# Substitutions in a minibinder against an actinomycete WXG100 protein

The starting design was an 87-residue, three-helix minibinder modelled against a largely helical surface of its target, an actinomycete member of the WXG100 family (proteins of about 100 residues with a WXG motif). Nothing was measured in the laboratory: the structures were computed, and each effect was judged from the predicted interface.

Target sequence: MPAGNINLDYAEIMRVSGVMNQAVNDINPHLLSTKTSVEGLLDNGLFMQQSSPAMKAAYEKLTASLQQAVESINSFATQFTKIKESVEQMDKDIAASTNNG

Starting design: SKKEEELERLQRELNELQRRMGEVIIKLAEGGNKKLYLELKITIFKIFKTELKIALVEAPDEEKEELRSIIEYVDKEIEELERELRQ

Predicted complex (target, then binder):
Amino acid sequence: MPAGNINLDYAEIMRVSGVMNQAVNDINPHLLSTKTSVEGLLDNGLFMQQSSPAMKAAYEKLTASLQQAVESINSFATQFTKIKESVEQMDKDIAASTNNG
Amino acid sequence: SKKEEELERLQRELNELQRRMGEVIIKLAEGGNKKLYLELKITIFKIFKTELKIALVEAPDEEKEELRSIIEYVDKEIEELERELRQ
Repeated sequence: MPAGNINLDYAEIMRVSGVMNQAVNDINPHLLSTKTSVEGLLDNGLFMQQSSPAMKAAYEKLTASLQQAVESINSFATQFTKIKESVEQMDKDIAASTNNG
Repeated sequence: SKKEEELERLQRELNELQRRMGEVIIKLAEGGNKKLYLELKITIFKIFKTELKIALVEAPDEEKEELRSIIEYVDKEIEELERELRQ
């Protein structure tokens, strides 16, 4: 990404915003599916019902890491949506200014 | 101490894996494919393995055998996923 490029391509901004919103819907289920795979590995004879406190703590830390990843994806999607809305408002302001001239 | 040094090393490894997970997620958002989803799954299993290793260092002796067993099982899953990635 070029540093300091204020005049980013509006079409590219709008495309990336849409991709990020779709990514929330596509990537999050895969994170949850992988978490379920770990649970299946543990349940399939790896002692979930007899698990030590240390193993349960490790699994809880994994869950927290995955939740943090989900929150990061949602934050990126929100930030790109705000950028798209700002670009759209600037476009309207420019059009209104030209009409008054 | 050696225990504290090992924990610091594992925590650095965990941080790198979490950063790698974020990089893979960004690539997936730009255009997903089967290999990227495999890389995501491998990274998550590696994060779990590293969390288990941290738990192993801190665990009472009577819990260590269970943790070693689980780490070996997770390692085998990672190896299978990595073989699939190479296909």

Binder helix 1 lay against target M20, I27 and I73. Helix 2 ran along a mostly nonpolar stretch that included target L31, T34, V38, L62 and L66, while helix 3 met target L41 and the region from S52 to M55. Each trial was made on, and compared with, the best design so far, called the template.

Trial 1. I44H replaced a helix 2 isoleucine that packed against target T34 and L66. The variant was predicted to bind more weakly. It could not be placed reliably on the target, possibly because a polar ring suited this largely nonpolar site poorly.

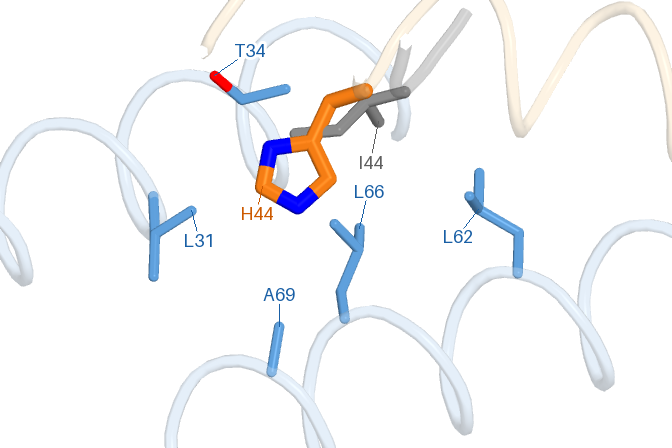
I44H beside target L31, T34, L62, L66 and A69, with the old side chain in gray, the new one in orange and target residues in blue. Throughout, dashed lines are the polar contacts of just the one model drawn; the discussion ignores those that don't recur across predictions.

Trial 2. I44V shortened the same side chain, next to target T34 and L66, by one carbon. Predicted binding was about the same, and the template kept isoleucine. Valine reached both target residues, suggesting that a smaller side chain with similar branching was enough.

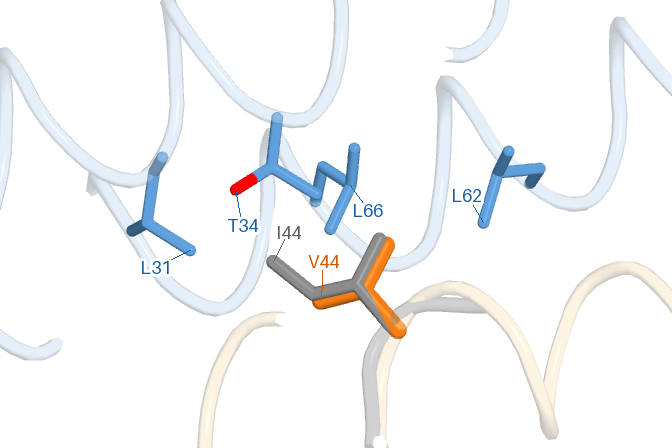
I44V with target L31, T34, L62 and L66.

Trial 3. A29L enlarged a helix 1 residue touching target M20, and I70N put a polar residue in helix 3 against target M55. The pair was predicted to bind more tightly and became the template. Binder L29 reached target I27 and F76 as well as M20, while binder N70 stayed against M55. Elsewhere, binder L52 moved from target A58 to M55. Leucine may have filled nonpolar space that alanine left open, but neither substitution was tested alone.

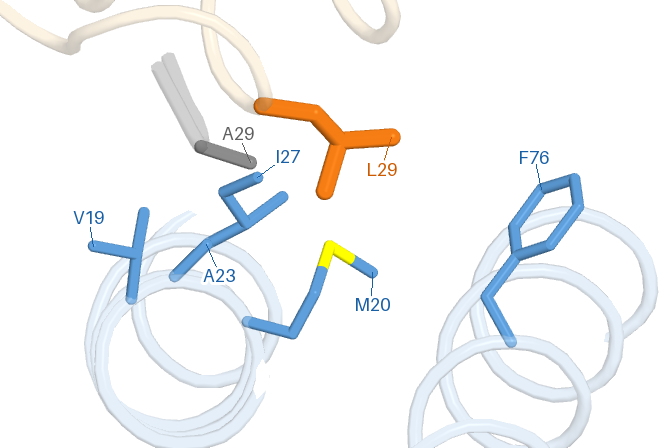
A29L with target V19, M20, A23, I27 and F76.

Trial 4. E63W replaced a helix 3 glutamate that rested on target S52 and hydrogen-bonded to the backbone of target A54. This design was predicted to bind far more weakly, and no dependable arrangement of the complex emerged. Glutamate can accept a hydrogen bond from an exposed backbone amide at the start of a helix, a role that bulky tryptophan probably could not take over.

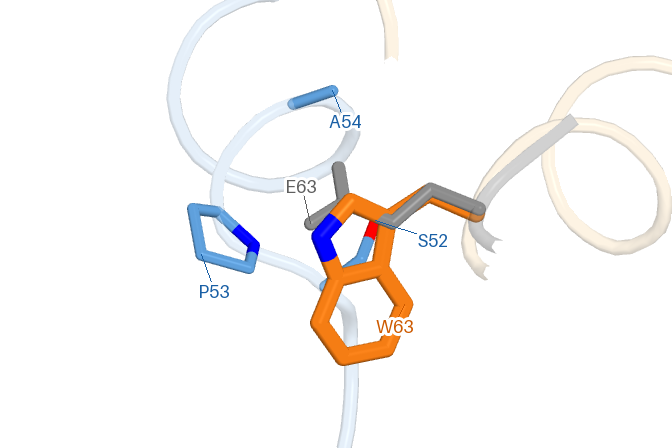
E63W, laid onto the earlier design's pose, with target S52, P53 and A54.

Trial 5. F48M removed a helix 2 aromatic ring seated among target V38, L42, A58, Y59 and L62. The result was predicted to bind more weakly. Methionine touched only target L62 and L66, and the binder shifted, with helix 1 gaining contacts to target A69 and F80 and binder L29 leaving target M20. The broad, rigid ring probably held the binder in register better than a flexible chain could.

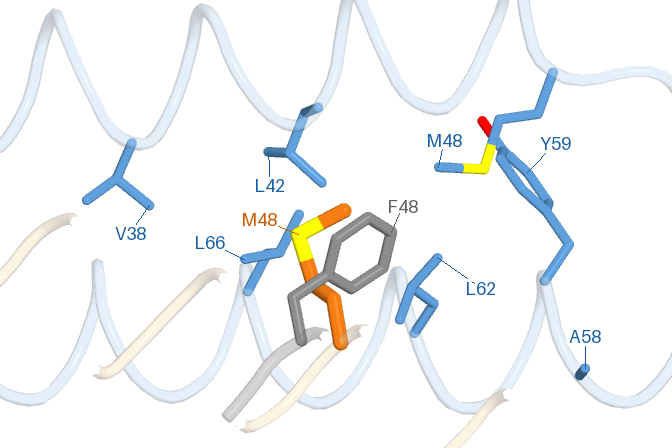
F48M with target V38, L42, M48, A58, Y59, L62 and L66.

Trial 6. K41A and F45I trimmed neighbouring turns of helix 2, where the lysine had touched target T34 and the phenylalanine target S37, V38 and L41. Weaker binding was predicted. Alanine only grazed target T34, and isoleucine retained just V38, although binder Y73 gained a hydrogen bond to the backbone of target L41. Reduced packing along helix 2 was a plausible cause, but the two effects could not be separated.

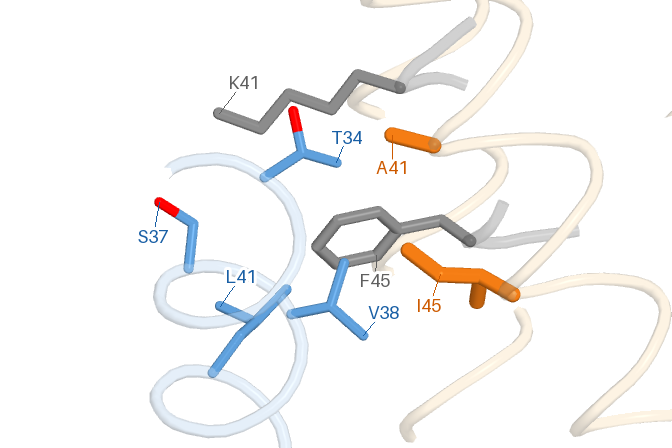
F45I and K41A with target T34, S37, V38 and L41.

Trial 7. Y73E exchanged a helix 3 tyrosine lying against target L41 for glutamate. The variant was predicted to bind more tightly and was carried forward as the template. Glutamate lay against the same leucine, so the contacts did not explain the gain.

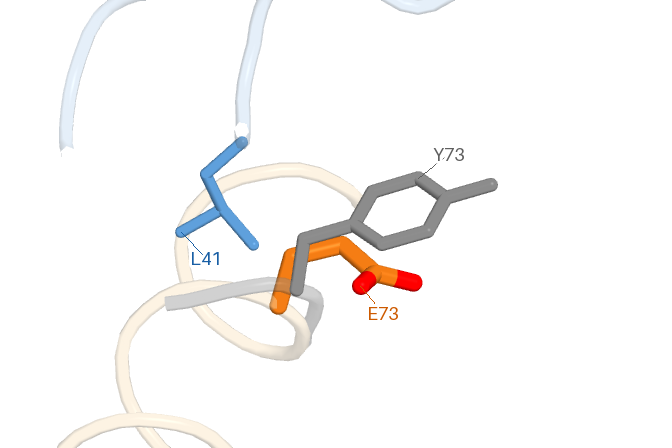
Y73E with target L41.

Trial 8. I44Y introduced a large aromatic side chain where isoleucine met target T34 and L66. With tyrosine there, the design was predicted to bind far more weakly. The ring kept those partners and added target V38 and L62, but binder F48 lost target A58 and binder N70 lost target L42. Tyrosine probably overfilled the site and disturbed nearby packing, even though it touched more of the target.

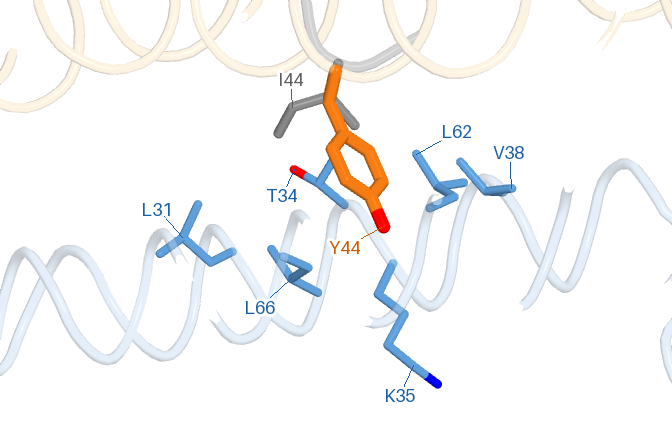
I44Y with target L31, T34, K35, V38, L62 and L66.

Trial 9. A55L enlarged a helix 2 alanine that only brushed target A54 and A58. Much weaker binding was predicted. Leucine packed against both alanines, but binder E63 and E66 lost their hydrogen bonds to the target backbone at A54 and S52, and binder F48 lost target Y59. The added bulk appeared to prop apart surfaces that needed to sit close together.

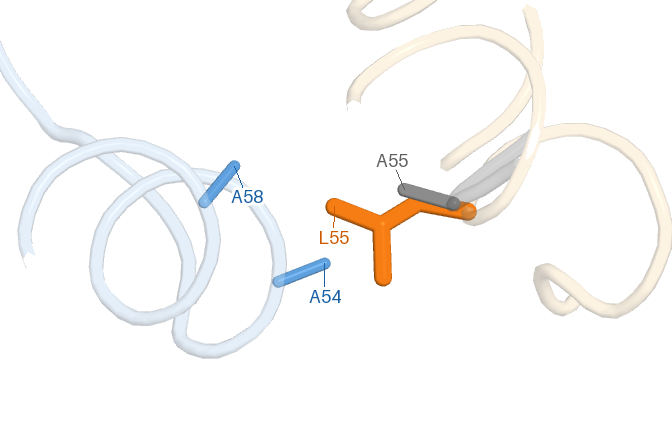
A55L, with the old binder laid onto the new pose, beside target A54 and A58.

Trial 10. K41D replaced the helix 2 lysine resting on target T34 with a short acidic residue. This variant was predicted to bind more tightly and became the new template. Aspartate hydrogen-bonded to target H30 and T34 and also packed against H30. These bonds probably outweighed the accompanying losses: the contacts of binder F45 with target T34 and S37, and a hydrogen bond from binder E66 to target S51.

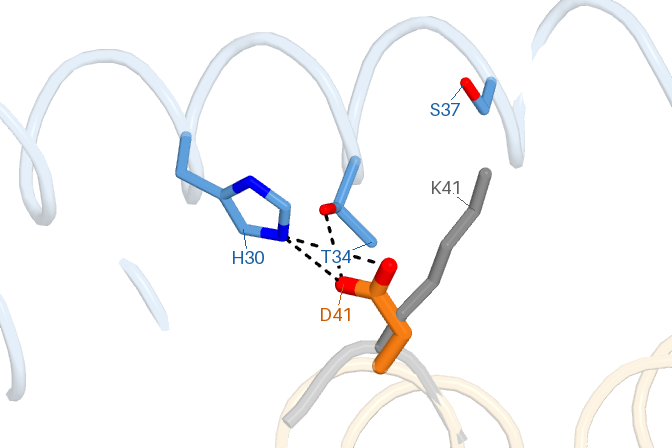
K41D with target H30, T34 and S37.

Trial 11. I44L changed the branching, but not the size, of the side chain facing target T34 and L66. The design was predicted to bind more weakly. Leucine had the same partners, so the contacts alone gave no explanation. Taken with the histidine, valine and tyrosine variants, the result suggested a preference for a compact nonpolar side chain branched at the beta carbon, next to the backbone.

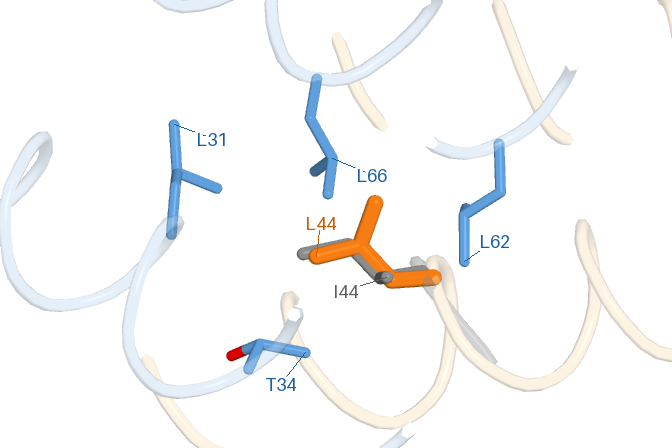
I44L with target L31, T34, L62 and L66.

Trial 12. D41L replaced the aspartate bonded to target H30 and T34, and E77L replaced a helix 3 glutamate at the edge of target L41. Together they gave a design predicted to bind far more weakly, with no reliable placement on the target. Leucine could not make the aspartate's hydrogen bonds, which may have contributed, but the share due to E77L was unknown.

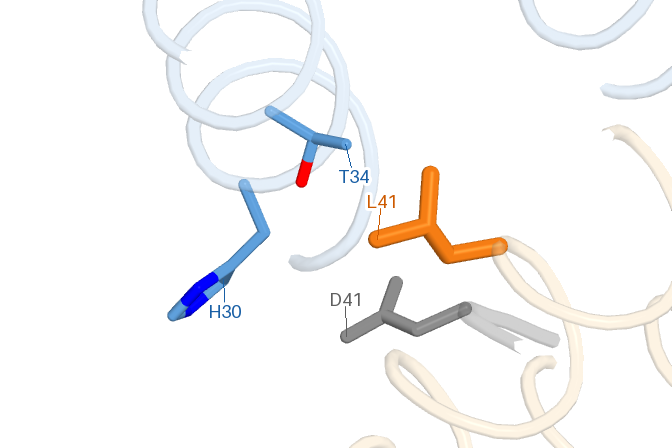
D41L with target H30 and T34.

Trial 13. E51W altered a helix 2 glutamate that lay against target K61 and L62 and hydrogen-bonded to the L62 backbone. Predicted binding was essentially unchanged, and the template was retained. Tryptophan rested on target A58 and K61, and this packing may have offset the lost bond.

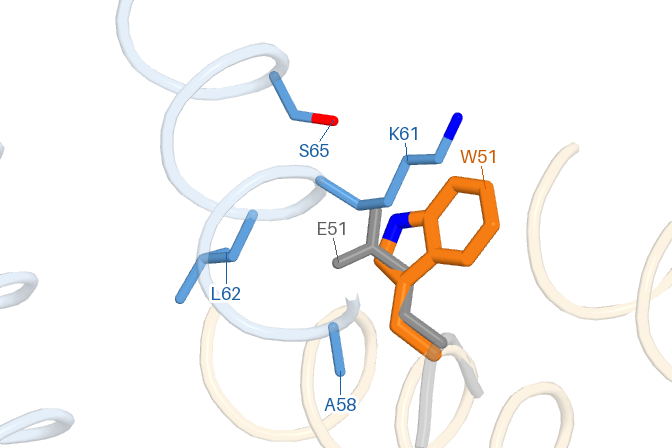
E51W with target A58, K61, L62 and S65.

Trial 14. F45V shrank the helix 2 residue touching target V38, while L52W enlarged the one touching target M55. The double variant was predicted to bind much more weakly, and its position on the target was uncertain. Lost packing at binder position 45, crowding at position 52, or both could have been responsible.

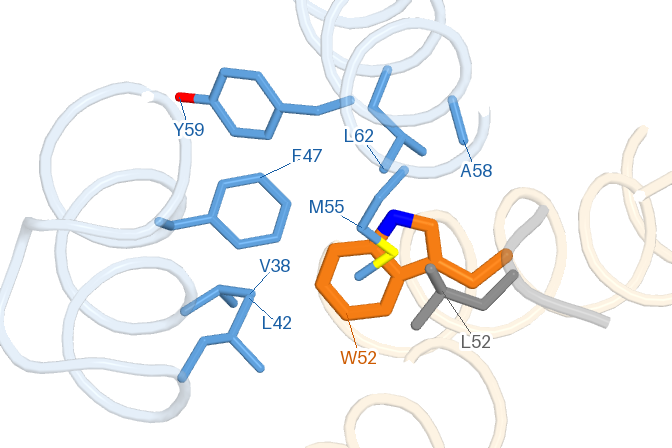
L52W with target V38, L42, F47, M55, A58, Y59 and L62.

Trial 15. E51Q removed the charge from the glutamate beside target K61 and L62. The variant was predicted to bind about as tightly as the template and was not adopted. Glutamine kept the packing on target K61 and the bond to the L62 backbone. As with tryptophan, a negative charge seemed unnecessary here despite the nearby lysine.

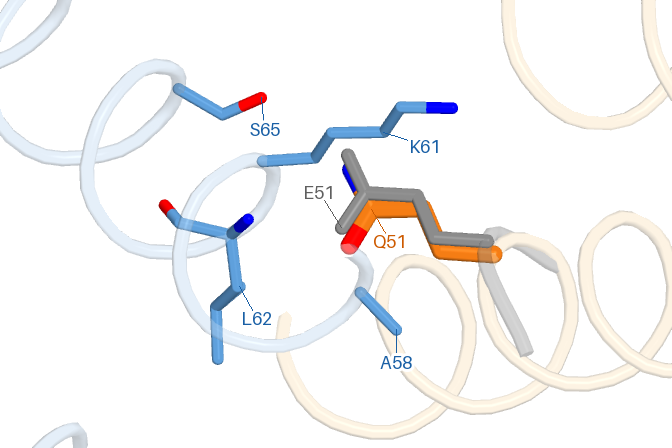
E51Q with target A58, K61, L62 and S65.

Trial 16. L29I reshaped the helix 1 side chain that touched target M20, I27 and F76. There was no clear change in predicted binding, so leucine stayed. Isoleucine touched only target M20, implying that the further reach to I27 and F76 was dispensable.

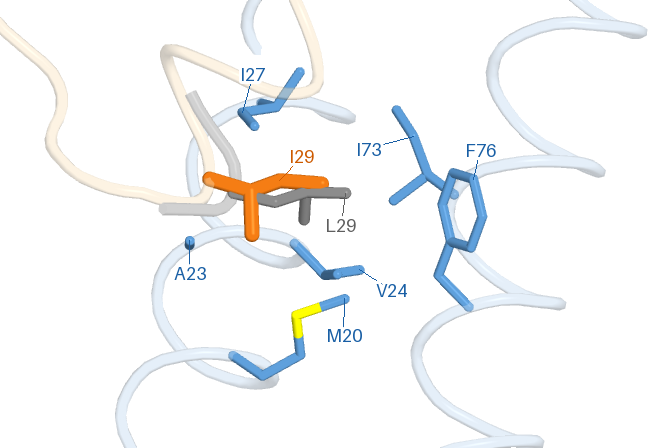
L29I with target M20, A23, V24, I27, I73 and F76.

Trial 17. F45P replaced the phenylalanine against target V38, and E51K reversed the charge beside target K61 and L62. This combination was predicted to bind far more weakly. Proline made no consistent contact with the target, and lysine still touched K61 and L62 but lacked the backbone hydrogen bond. Proline may have distorted helix 2, and the new lysine may have been repelled by target K61, but neither effect was isolated.

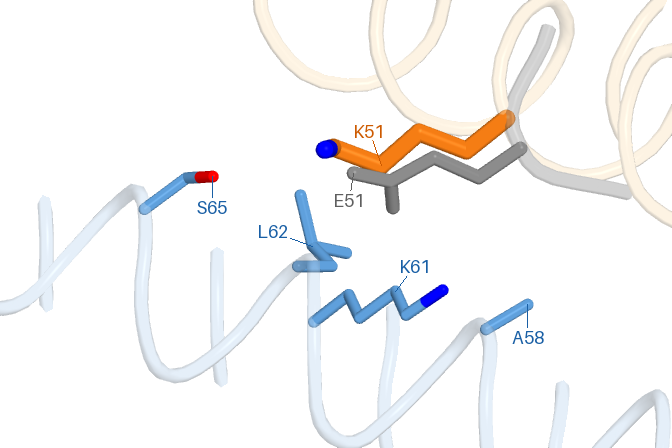
E51K with target A58, K61, L62 and S65.

The best design of the series was the template from trial 10, carrying A29L, K41D, I70N and Y73E. It was predicted to bind far more tightly than the starting design, and its interface was modelled with confidence. In that complex, binder N70 packed against target L42 and M55 and hydrogen-bonded to target D43.

Final design: SKKEEELERLQRELNELQRRMGEVIIKLLEGGNKKLYLELDITIFKIFKTELKIALVEAPDEEKEELRSNIEEVDKEIEELERELRQ

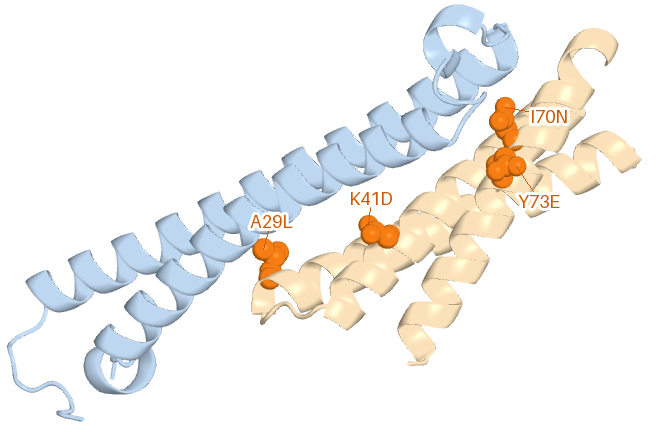
The whole final complex, with the target in pale blue, the binder in pale orange and side chains that differ from the start as orange spheres.

Against this target, the predictions favored a closely fitted nonpolar centre on binder helix 2. This meant isoleucine or valine at position 44, facing target T34 and L66, phenylalanine at 48 in the patch around target V38, Y59 and L62, and a small residue at 55. On either side they favored hydrogen-bond acceptors: aspartate at binder position 41 for target H30 and T34, and glutamate at 63 for the backbone of target A54. Glutamate was preferred to tyrosine at binder position 73. Leucine at 29 and asparagine at 70 were favored as a pair, with isoleucine serving about as well at 29, and position 51 accepted glutamate, glutamine or tryptophan.

The predictions disfavored histidine, tyrosine or leucine at binder position 44, methionine at 48, and added bulk at 55 or 63. They also supported keeping binder F45 and L52 and avoiding proline within helix 2, although that evidence came only from paired substitutions.